The target was a CUB domain-containing protein from the nematode group Spirurina, possibly a single domain of it: MNNGYPHPRDCNKCMCPSGYGGQYCERRPESPNCGENLRATYEWQTLDAKMGNYRYSDEMSYCHWWIEAGKNDIIEVKVESLSGTCSEGCIYGGLEIKANSDKRLTGYRFCCRRSNGKVMEAEGPLLPVILFNRKEYTQAEISYRIKRRR

The binder started as this 80-residue minibinder: MDYFEELKKMRLVEVYKQEDEPSLVHLFKDSNGKDYYVLAKLNENGEPNPNKSGKPYVVIDEDGKELQKLTKEEFKEVLS

Predicted structure:
């Protein structure tokens, strides 16, 4: 079990926090045509993703990535670019990076170009990254690596 | 329509913060599954700009249309 945690008040209605799926919140949520599990290394690697088809949807669509590392690793993440509809509340789409330590809470959400250049650190073993969209498009380019402690 | 009363009947689905333009967001769904957002801009202390005479919480429909503004006390009651 990775850092997913079910928080049920009723076992028949168990819910996972954002970025986690499966019956026990043990796997990446289903993203039929997008998303994947990625392994961080000490070298910078890039995640470049886009979603949306310039149509408005009644429901938000999500693409999920899991950036994996060791339990004691620190994952460094940069938002290289973020574009799409910039709205208060990110109600039309954006990027969520769950770099926060309490994974039961939603992660850090961004949808505007002010986010370009933002750097964050997350503790391993897992960093969920989510792209979401219901209007126009959302595109993000993110760099990540395991930070060298020594 | 009085969204102070209507929000009490809705399901609170998610609470999150927008980081690049600091706002606290509560996402509600009504019985038909339509989304409603309650937005509050955050001050330098990371809190909604509270003011007894102000209405820091803005109710927005899923199209981004402002429907109503609420005081801190009203929205606290919605959440209770």
């Amino acid at each position: 079990m990775n850092n997913g945690y079910p928080h049920p008040r009723d076992c028949n209605k168990c819910m996972c926090p954002s970025g986690y799926g499966g019956q026990y919140c043990e796997r990446r949520p289903e993203s039929p045509n997008c998303g994947e599990n990625l392994r961080a290394t000490y070298e910078w690697q890039t995640l470049d993703a886009k979603m949306g088809n310039y149509r408005y949807s009644d429901e938000m669509s999500y693409c999920h990535w899991w950036i994996e590392a060791g339990k004691n690793d620190i994952i460094e993440v940069k938002v290289e670019s973020l574009s799409g509809t910039c709205s208060e509340g990110c109600i039309y789409g954006g990027l969520e990076i769950k770099a926060n330590s309490d994974k039961r809470l939603t992660g850090y959400r961004f949808c505007c170009r002010r986010s370009n250049g933002k750097v964050m650190e997350a503790e391993g073993p897992l960093l969920p990254v989510i792209l979401f969209n219901r209007k126009e498009y959302t595109q993000a380019e993110i760099s990540y690596r395991i930070k060298r402690r020594r | 329509m009085d969204y102070f009363e209507e929000l009490k009947k809705m399901r609170l689905v998610e609470v999150y913060k927008q980081e690049d333009e600091p706002s606290l967001v509560h996402l509600f769904k009504d019985s038909n599954g339509k989304d409603y957002y309650v937005l509050a801009k955050l001050n330098e202390n990371g809190e909604p700009n509270p003011n007894k005479s102000g209405k820091p919480y803005v109710v927005i429909d899923e199209d981004g249309k402002e429907l109503q503004k609420l005081t801190k006390e009203e929205f606290k009651e919605v959440l209770s």

The site centred on the target's Glu88–Tyr92 loop and its Thr106–Ser115 stretch, flanked by Tyr56, Asp58 and Arg134. The binder met it with its first strand, the following loop and the face of its sheet. Structures and outcomes alike were computed by a model assessing predicted interfaces, not measured. Each mutant edited the incumbent, the best binder design up to that point.

Asn32Lys/Asn45Lys/Glu62Pro performed about level with the starting design in silico, and was not kept. Neither loop position 32 nor 45 held a steady contact. Proline gave up Glu62's backbone hydrogen bond to the target's Tyr56 and salt bridge to Arg134, which binder Asp35 also stopped bridging. However, it removed a negative charge near the target's Asp58 and made a backbone hydrogen bond to Arg134, so gains and losses may have cancelled.

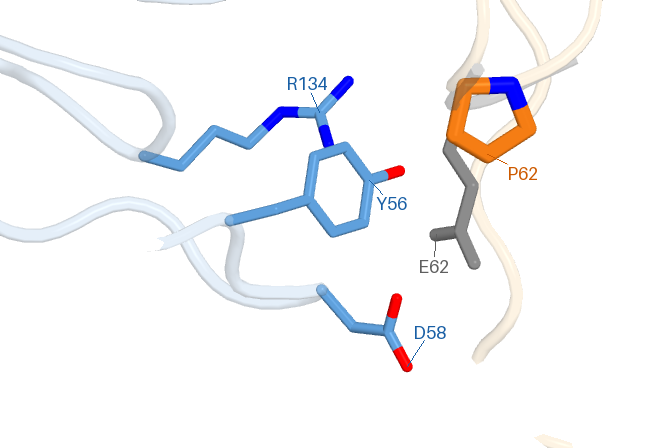
Glu62Pro near Tyr56, Asp58 and Arg134, with the old side chain gray, the new one orange and target residues blue. Only one of the repeated predictions is pictured each time, with dashes for its possible hydrogen bonds; the text goes by what most predictions agree on, which may be fewer bonds.

Glu14Arg/Glu21Leu/Asp63Tyr outperformed the starting design in silico and became the incumbent. In the binder's loops, Leu21 packed against the target's Cys112, which glutamate had only grazed, and Tyr63 added packing against Tyr56 while keeping the backbone hydrogen bond to Tyr92. Binder Lys17 also paired backbones with the target's Arg109. These gains plausibly outweighed the change on the first strand, where Arg14 replaced a salt bridge to Arg109 with a like-charge approach.

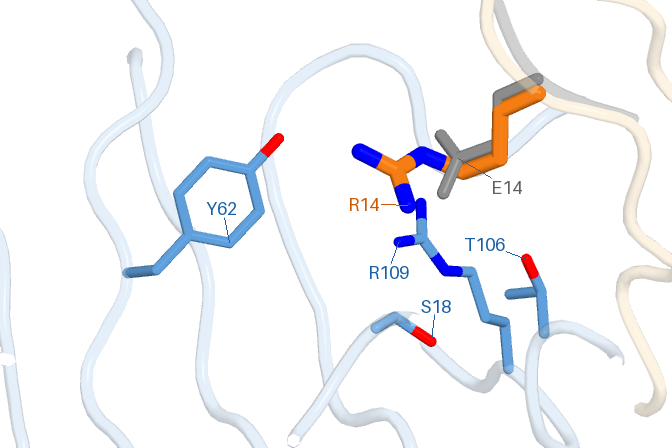
Glu14Arg beside the target's Ser18, Thr106 and Arg109.

Tyr16Trp/Glu19Arg/Lys41Leu was expected to be a far weaker binder, and the model could not place it reliably. Tyr16, on the first strand, had hydrogen-bonded to the target's Gly89 backbone while lying against Thr106 and Arg109. Tryptophan is bulkier and lacks the hydroxyl, though the edits also disturbed positions facing the target's Tyr108, Phe110 and Glu88.

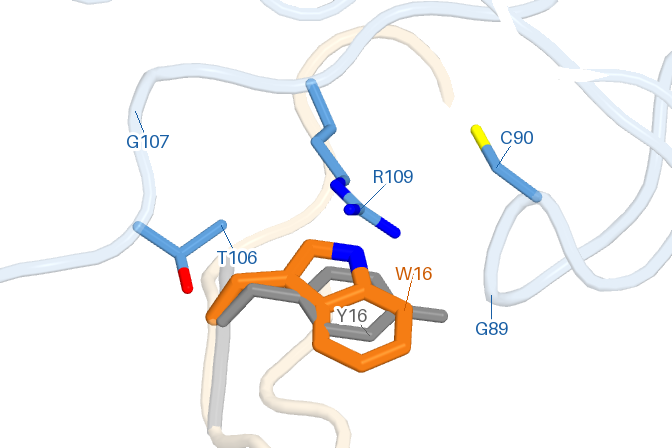
Tyr16Trp overlaid on the incumbent's pose, near the target's Gly89, Thr106 and Arg109.

Lys8Tyr/Tyr16Leu/Lys29Arg underperformed severely in silico, with no dependable docking. Binder Lys8, in the first helix, had hardly reached the target, and arginine preserved the charge with which Lys29 had bridged the target's Glu59. That left Leu16 the likeliest cause, since its side chain cannot hydrogen-bond to the target's Gly89.

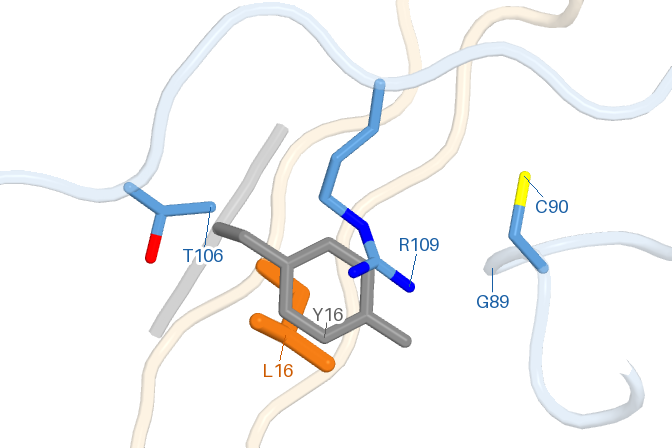
Tyr16Leu among the target's Gly89, Cys90, Thr106 and Arg109.

With Gln18Ala/Leu21Val/Lys41Tyr, the expectation was a much weaker binder. Gln18, on the first strand, had hydrogen-bonded to the target's Ser87 and Gly89 backbone and packed along Glu88 to Cys90; alanine kept only the Gly89 packing. The shorter Val21 left the target's Cys112. Tyr41 found a hydrogen bond to the target's Glu88, but binder Ser23 lost its own.

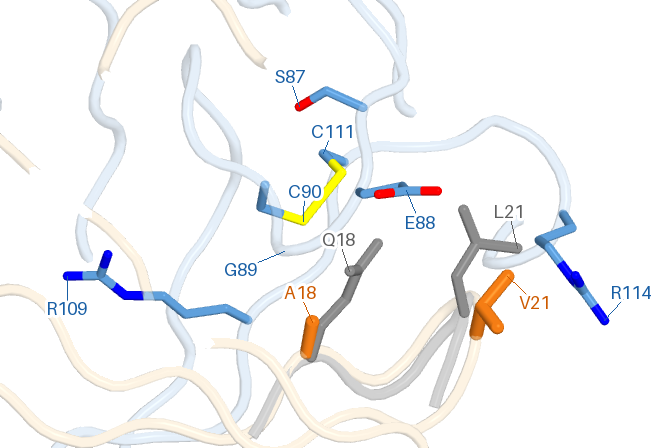
Gln18Ala and Leu21Val with the target's Ser87–Cys90, Cys111 and Arg114.

Tyr37Phe/Glu62Pro/Tyr63Glu underperformed the incumbent in silico. Phe37, on the third strand, still packed against the target's Ile91 and added Arg134, while Glu63 kept tyrosine's contacts. Pro62, however, only skimmed the surface, losing the bonds to the target's Tyr56 and Arg134. Since proline had appeared there before without a net penalty, the cost may have depended on the combination.

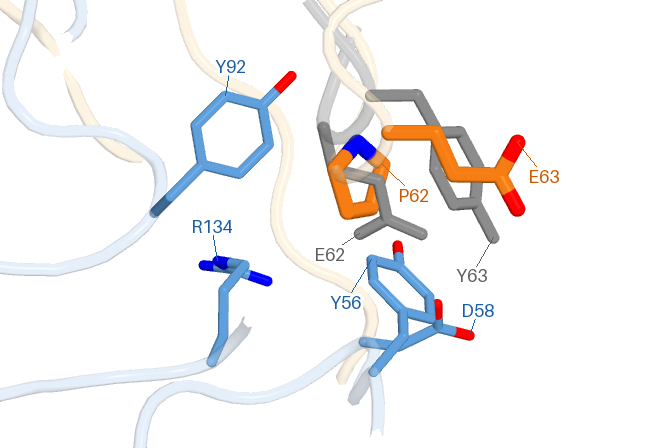
Glu62Pro and Tyr63Glu near the target's Tyr56, Asp58, Tyr92 and Arg134.

Gln18Met/Tyr37Phe/Tyr63Arg was expected to bind far more weakly. Methionine preserved glutamine's packing but not its hydrogen bonds to the target's Ser87 and Gly89, suggesting that filling the space was insufficient. Phe37 stayed on the target's Ile91. Arg63 gained a salt bridge to the target's Asp58, while binder Glu62 lost its bridge to Arg134.

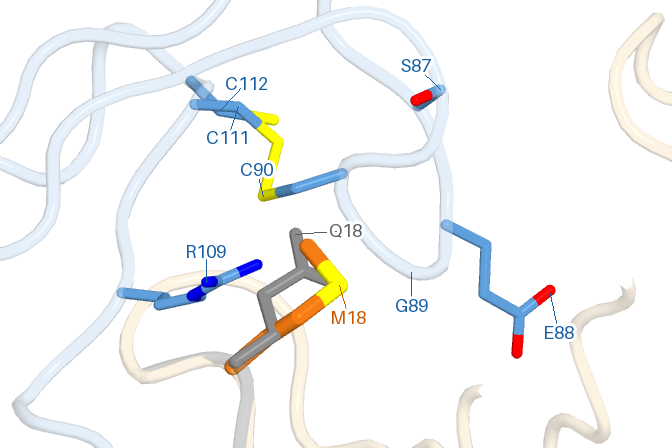
Gln18Met against the target's Ser87–Cys90 and Arg109.

Leu12Asp/Arg14Asp/Ile60Leu yielded a weaker expected binder. Asp12, on the first strand, lost leucine's contacts with the target's His7 and Arg9, and Leu60, on the fourth, came off Ile91. Asp14 removed the like charge beside the target's Arg109 and hydrogen-bonded to Thr106, but that apparently did not compensate. Binder Asp20 also lost its hydrogen bond to the target's Ser115.

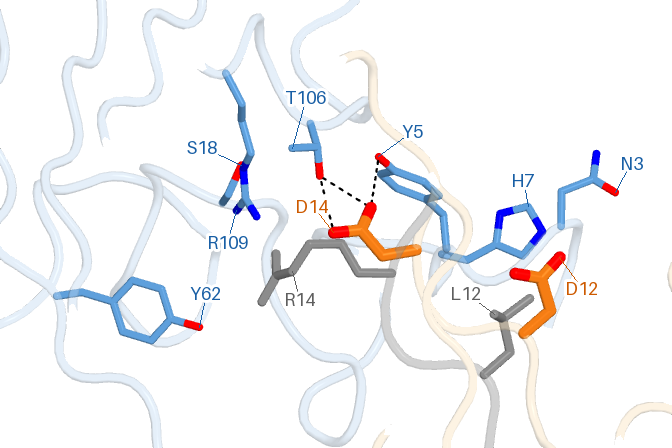
Arg14Asp and Leu12Asp near the target's His7, Ser18, Thr106 and Arg109.

Phe4Lys/Glu19Val/Phe75Ile outperformed the incumbent in silico and replaced it. Helix positions 4 and 75 had no steady target contact before or after. Val19 kept glutamate's packing against the target's Tyr108 and Phe110 and its backbone pairing with Arg109; a small hydrophobic side chain may suit those rings better than an acid. Binder Lys41 gained a salt bridge, and Leu21 packing, with the target's Glu88. Meanwhile binder Leu12 lost its contacts and Arg14 shifted from the target's Thr106 to Ser18. No edit could be credited alone.

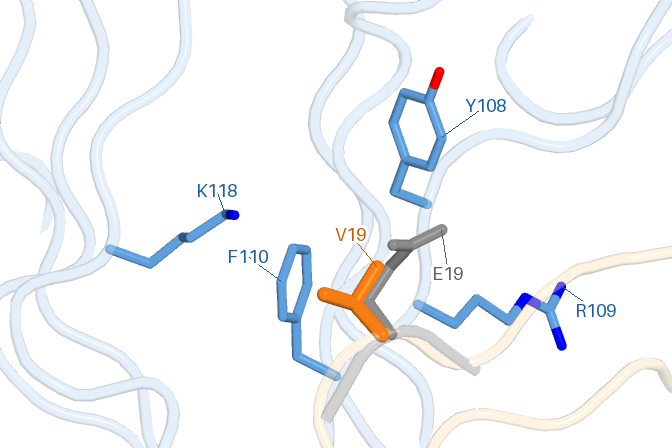
Glu19Val beside the target's Tyr108, Arg109, Phe110 and Lys118.

Lys17Glu/Tyr37Phe/Asn51Asp was expected to be a weaker binder than the new incumbent. Glu17 retained the backbone pairing with the target's Arg109, Phe37 still rested against Ile91, and loop position 51 remained out of steady contact. The contacts did not explain the drop.

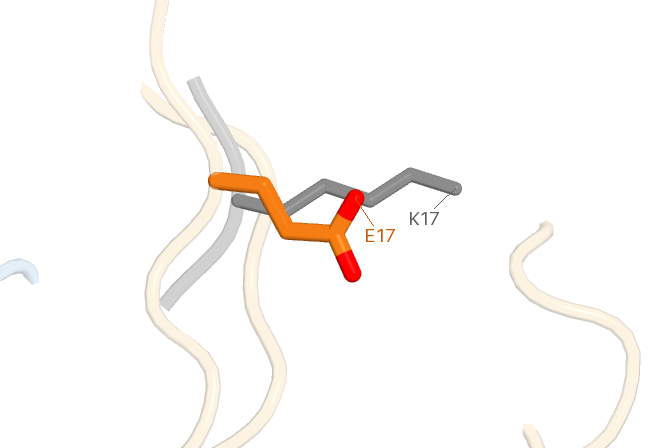
Lys17Glu, with no target residue close enough to be drawn.

Tyr16His/Leu24Phe/Leu39Ala underperformed drastically in silico and gave no trustworthy complex. Histidine is aromatic and can donate a hydrogen bond, but is probably too short to reach the target's Gly89 as tyrosine did. Ala39 also trimmed a third-strand side chain that had packed against the target's Glu88, while Leu24 had made no steady contact.

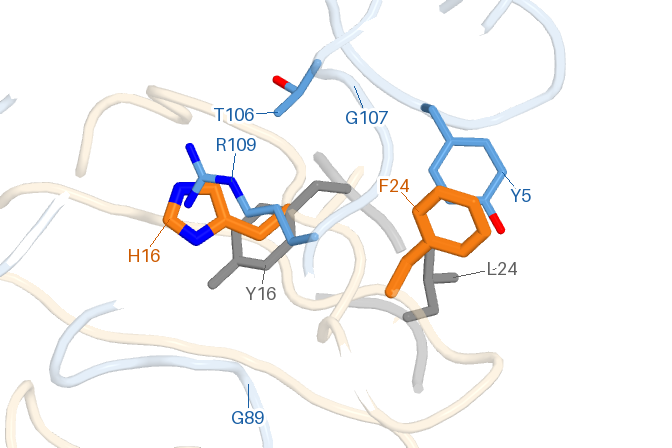
Tyr16His and Leu24Phe overlaid on the incumbent's pose, with the target's Tyr5, Gly89, Thr106 and Arg109.

For Asp20Val/Tyr63Glu/Leu79Ile, the model expected a far weaker binder. Asp20, in the loop after the first strand, had hydrogen-bonded to the target's Ser115 and the backbone of Cys111 and Cys112. Such an arrangement at the approach to a helix typically suits a carboxylate. Valine packed there but made none of those bonds, and left Phe110. Glu63 kept tyrosine's contacts, and Ile79 merely brushed the target's Arg9.

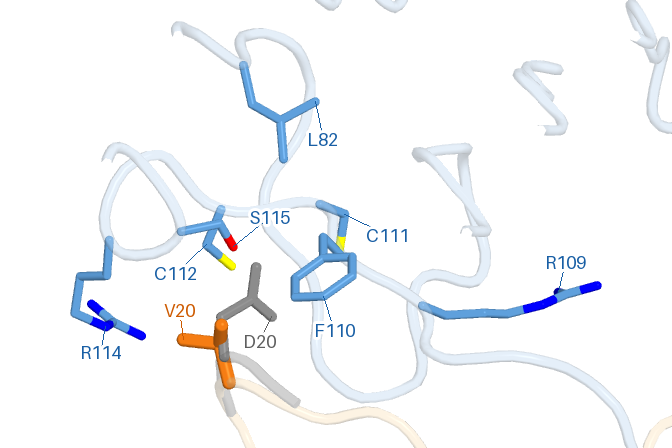
Asp20Val among the target's Phe110, Cys111, Cys112, Arg114 and Ser115.

Tyr16Asn/Val19Tyr/Leu79Glu underperformed by a wide margin in silico, its placement left uncertain. Asparagine offers polarity without the length or ring that had spanned the target's Gly89, Thr106 and Arg109. Tyr19 added bulk where valine had met the target's Tyr108 and Phe110, and may have contributed; Leu79 had lain outside the steady interface.

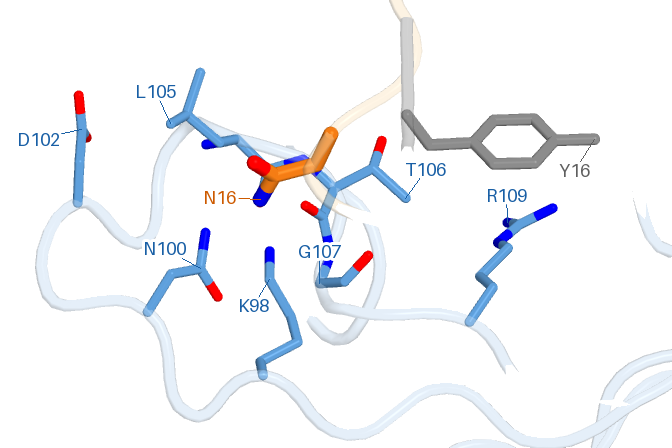
Tyr16Asn overlaid on the incumbent's pose, near the target's Leu105, Thr106, Gly107 and Arg109.

Leu12Phe/Val15Leu/Asp20Glu was expected to bind more weakly. Glu20 kept aspartate's hydrogen bonds, Phe12 packed against the target's Tyr5, and Leu15 made a backbone hydrogen bond to Thr106. Yet binder Leu21 came off the target's Cys112, and binder Glu62 moved close to the like-charged Asp58. The longer acid may have displaced its loop, although the contacts gave no clear answer.

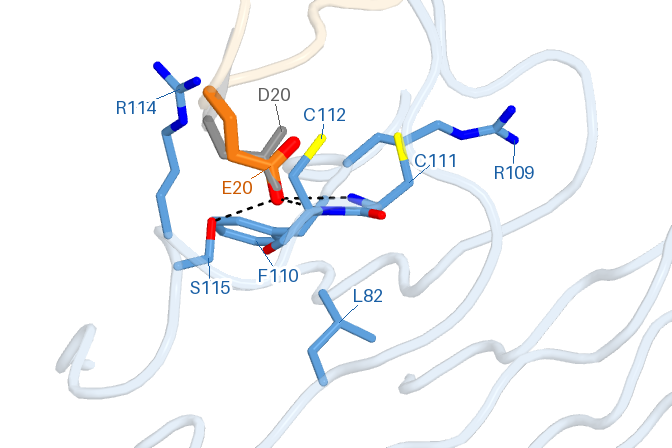
Asp20Glu with the target's Phe110, Cys111, Cys112, Arg114 and Ser115.

In silico, Gln18Thr/Leu21Ile/Tyr37Val underperformed heavily. Threonine, though polar, lost the hydrogen bonds to the target's Ser87 and Gly89, presumably for lack of reach. Ile21 left the target's Glu88 and Cys112, hinting, as valine had, that branching near the backbone fits poorly here. Val37 still contacted the target's Ile91.

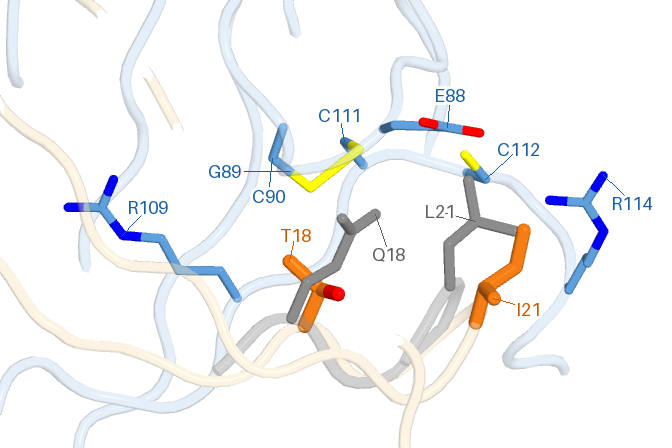
Gln18Thr and Leu21Ile near the target's Glu88, Gly89, Cys90, Cys112 and Arg114.

Val15Ala/Ile60Met/Gly64Ile came out as a much weaker expected binder. Positions 15 and 60 remained marginal contacts, while Ile64 lost glycine's light touch on the target's Ile91 and Tyr92. Binder Glu62 lost its backbone hydrogen bond to the target's Tyr56, and binder Asp61 formed a hydrogen bond there instead. A bulky residue replacing glycine may have reshaped this loop.

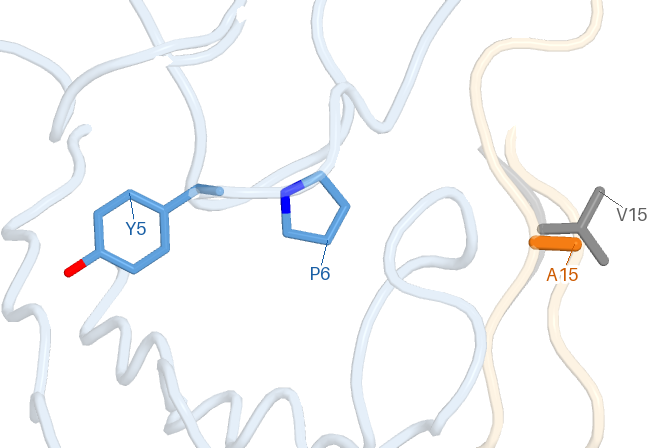
Val15Ala near the target's Tyr5 and Pro6.

Arg14Leu/Gln18Arg/Asp20Tyr underperformed badly in silico, with no reliable binding mode. Leu14 removed a like charge beside the target's Arg109, but the other edits replaced the amide bonded to Ser87 and Gly89 and the carboxylate bonded to Cys111, Cys112 and Ser115. The larger side chains probably could not reproduce either arrangement.

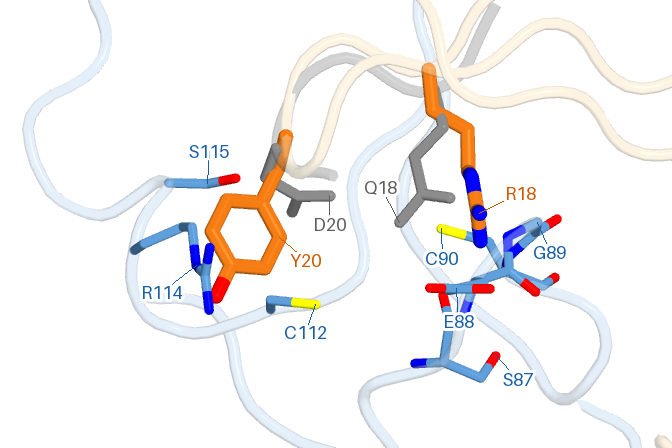
Gln18Arg and Asp20Tyr overlaid on the incumbent's pose, with the target's Ser87–Cys90, Cys112 and Ser115.

Arg14Leu/Tyr63Leu/Gly64Ala was expected to be a far weaker binder and could not be docked with confidence. Arg14 had packed against the target's Ser18, and Tyr63 against Tyr56. Even alanine can restrict a backbone shape open to glycine, so position 64 was again suspect, though Leu14 had now also appeared in more than one unplaced mutant.

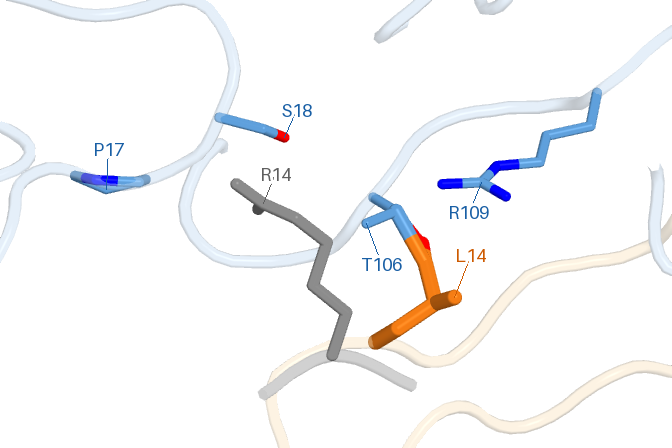
Arg14Leu beside the target's Pro17, Ser18, Thr106 and Arg109.

The best design overall therefore carried Phe4Lys/Glu14Arg/Glu19Val/Glu21Leu/Asp63Tyr/Phe75Ile. It far outperformed the starting design in silico, and its interface was predicted with confidence: MDYKEELKKMRLVRVYKQVDLPSLVHLFKDSNGKDYYVLAKLNENGEPNPNKSGKPYVVIDEYGKELQKLTKEEIKEVLS

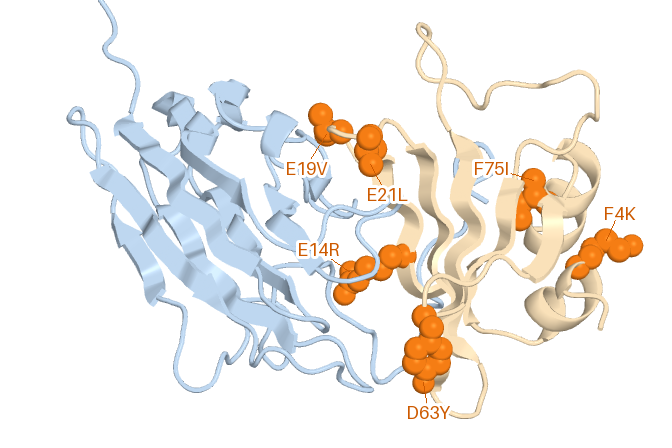
The final complex, with the target pale blue, the binder pale orange and side chains that differ from the start as orange spheres.

For this target, the predictions favored a binder whose side chains hydrogen-bond to exposed target backbone: Tyr16 to Gly89, Gln18 to Ser87 and Gly89, and Asp20 to Cys111 and Cys112, as well as to Ser115. Every mutant altering one of these binder residues fared worse, though always alongside other edits; the mildest was the one that kept an acid at position 20. Between them, binder positions 17 and 19 paired backbones with the target's Arg109.

Around that core, the model favored compact hydrophobic side chains, with Val19 against the target's Tyr108 and Phe110 and Leu21 against Cys112. It also favored tyrosines at 37 and 63 against the target's Ile91 and Tyr56, Lys41 opposite Glu88, and acids at 35 and 62 opposite Arg134. Arg14 was tolerated despite its charge. The predictions argued against changing the length or hydrogen-bonding groups at binder positions 16, 18 and 20 and, more tentatively, against valine or isoleucine at 21 or any side chain at Gly64.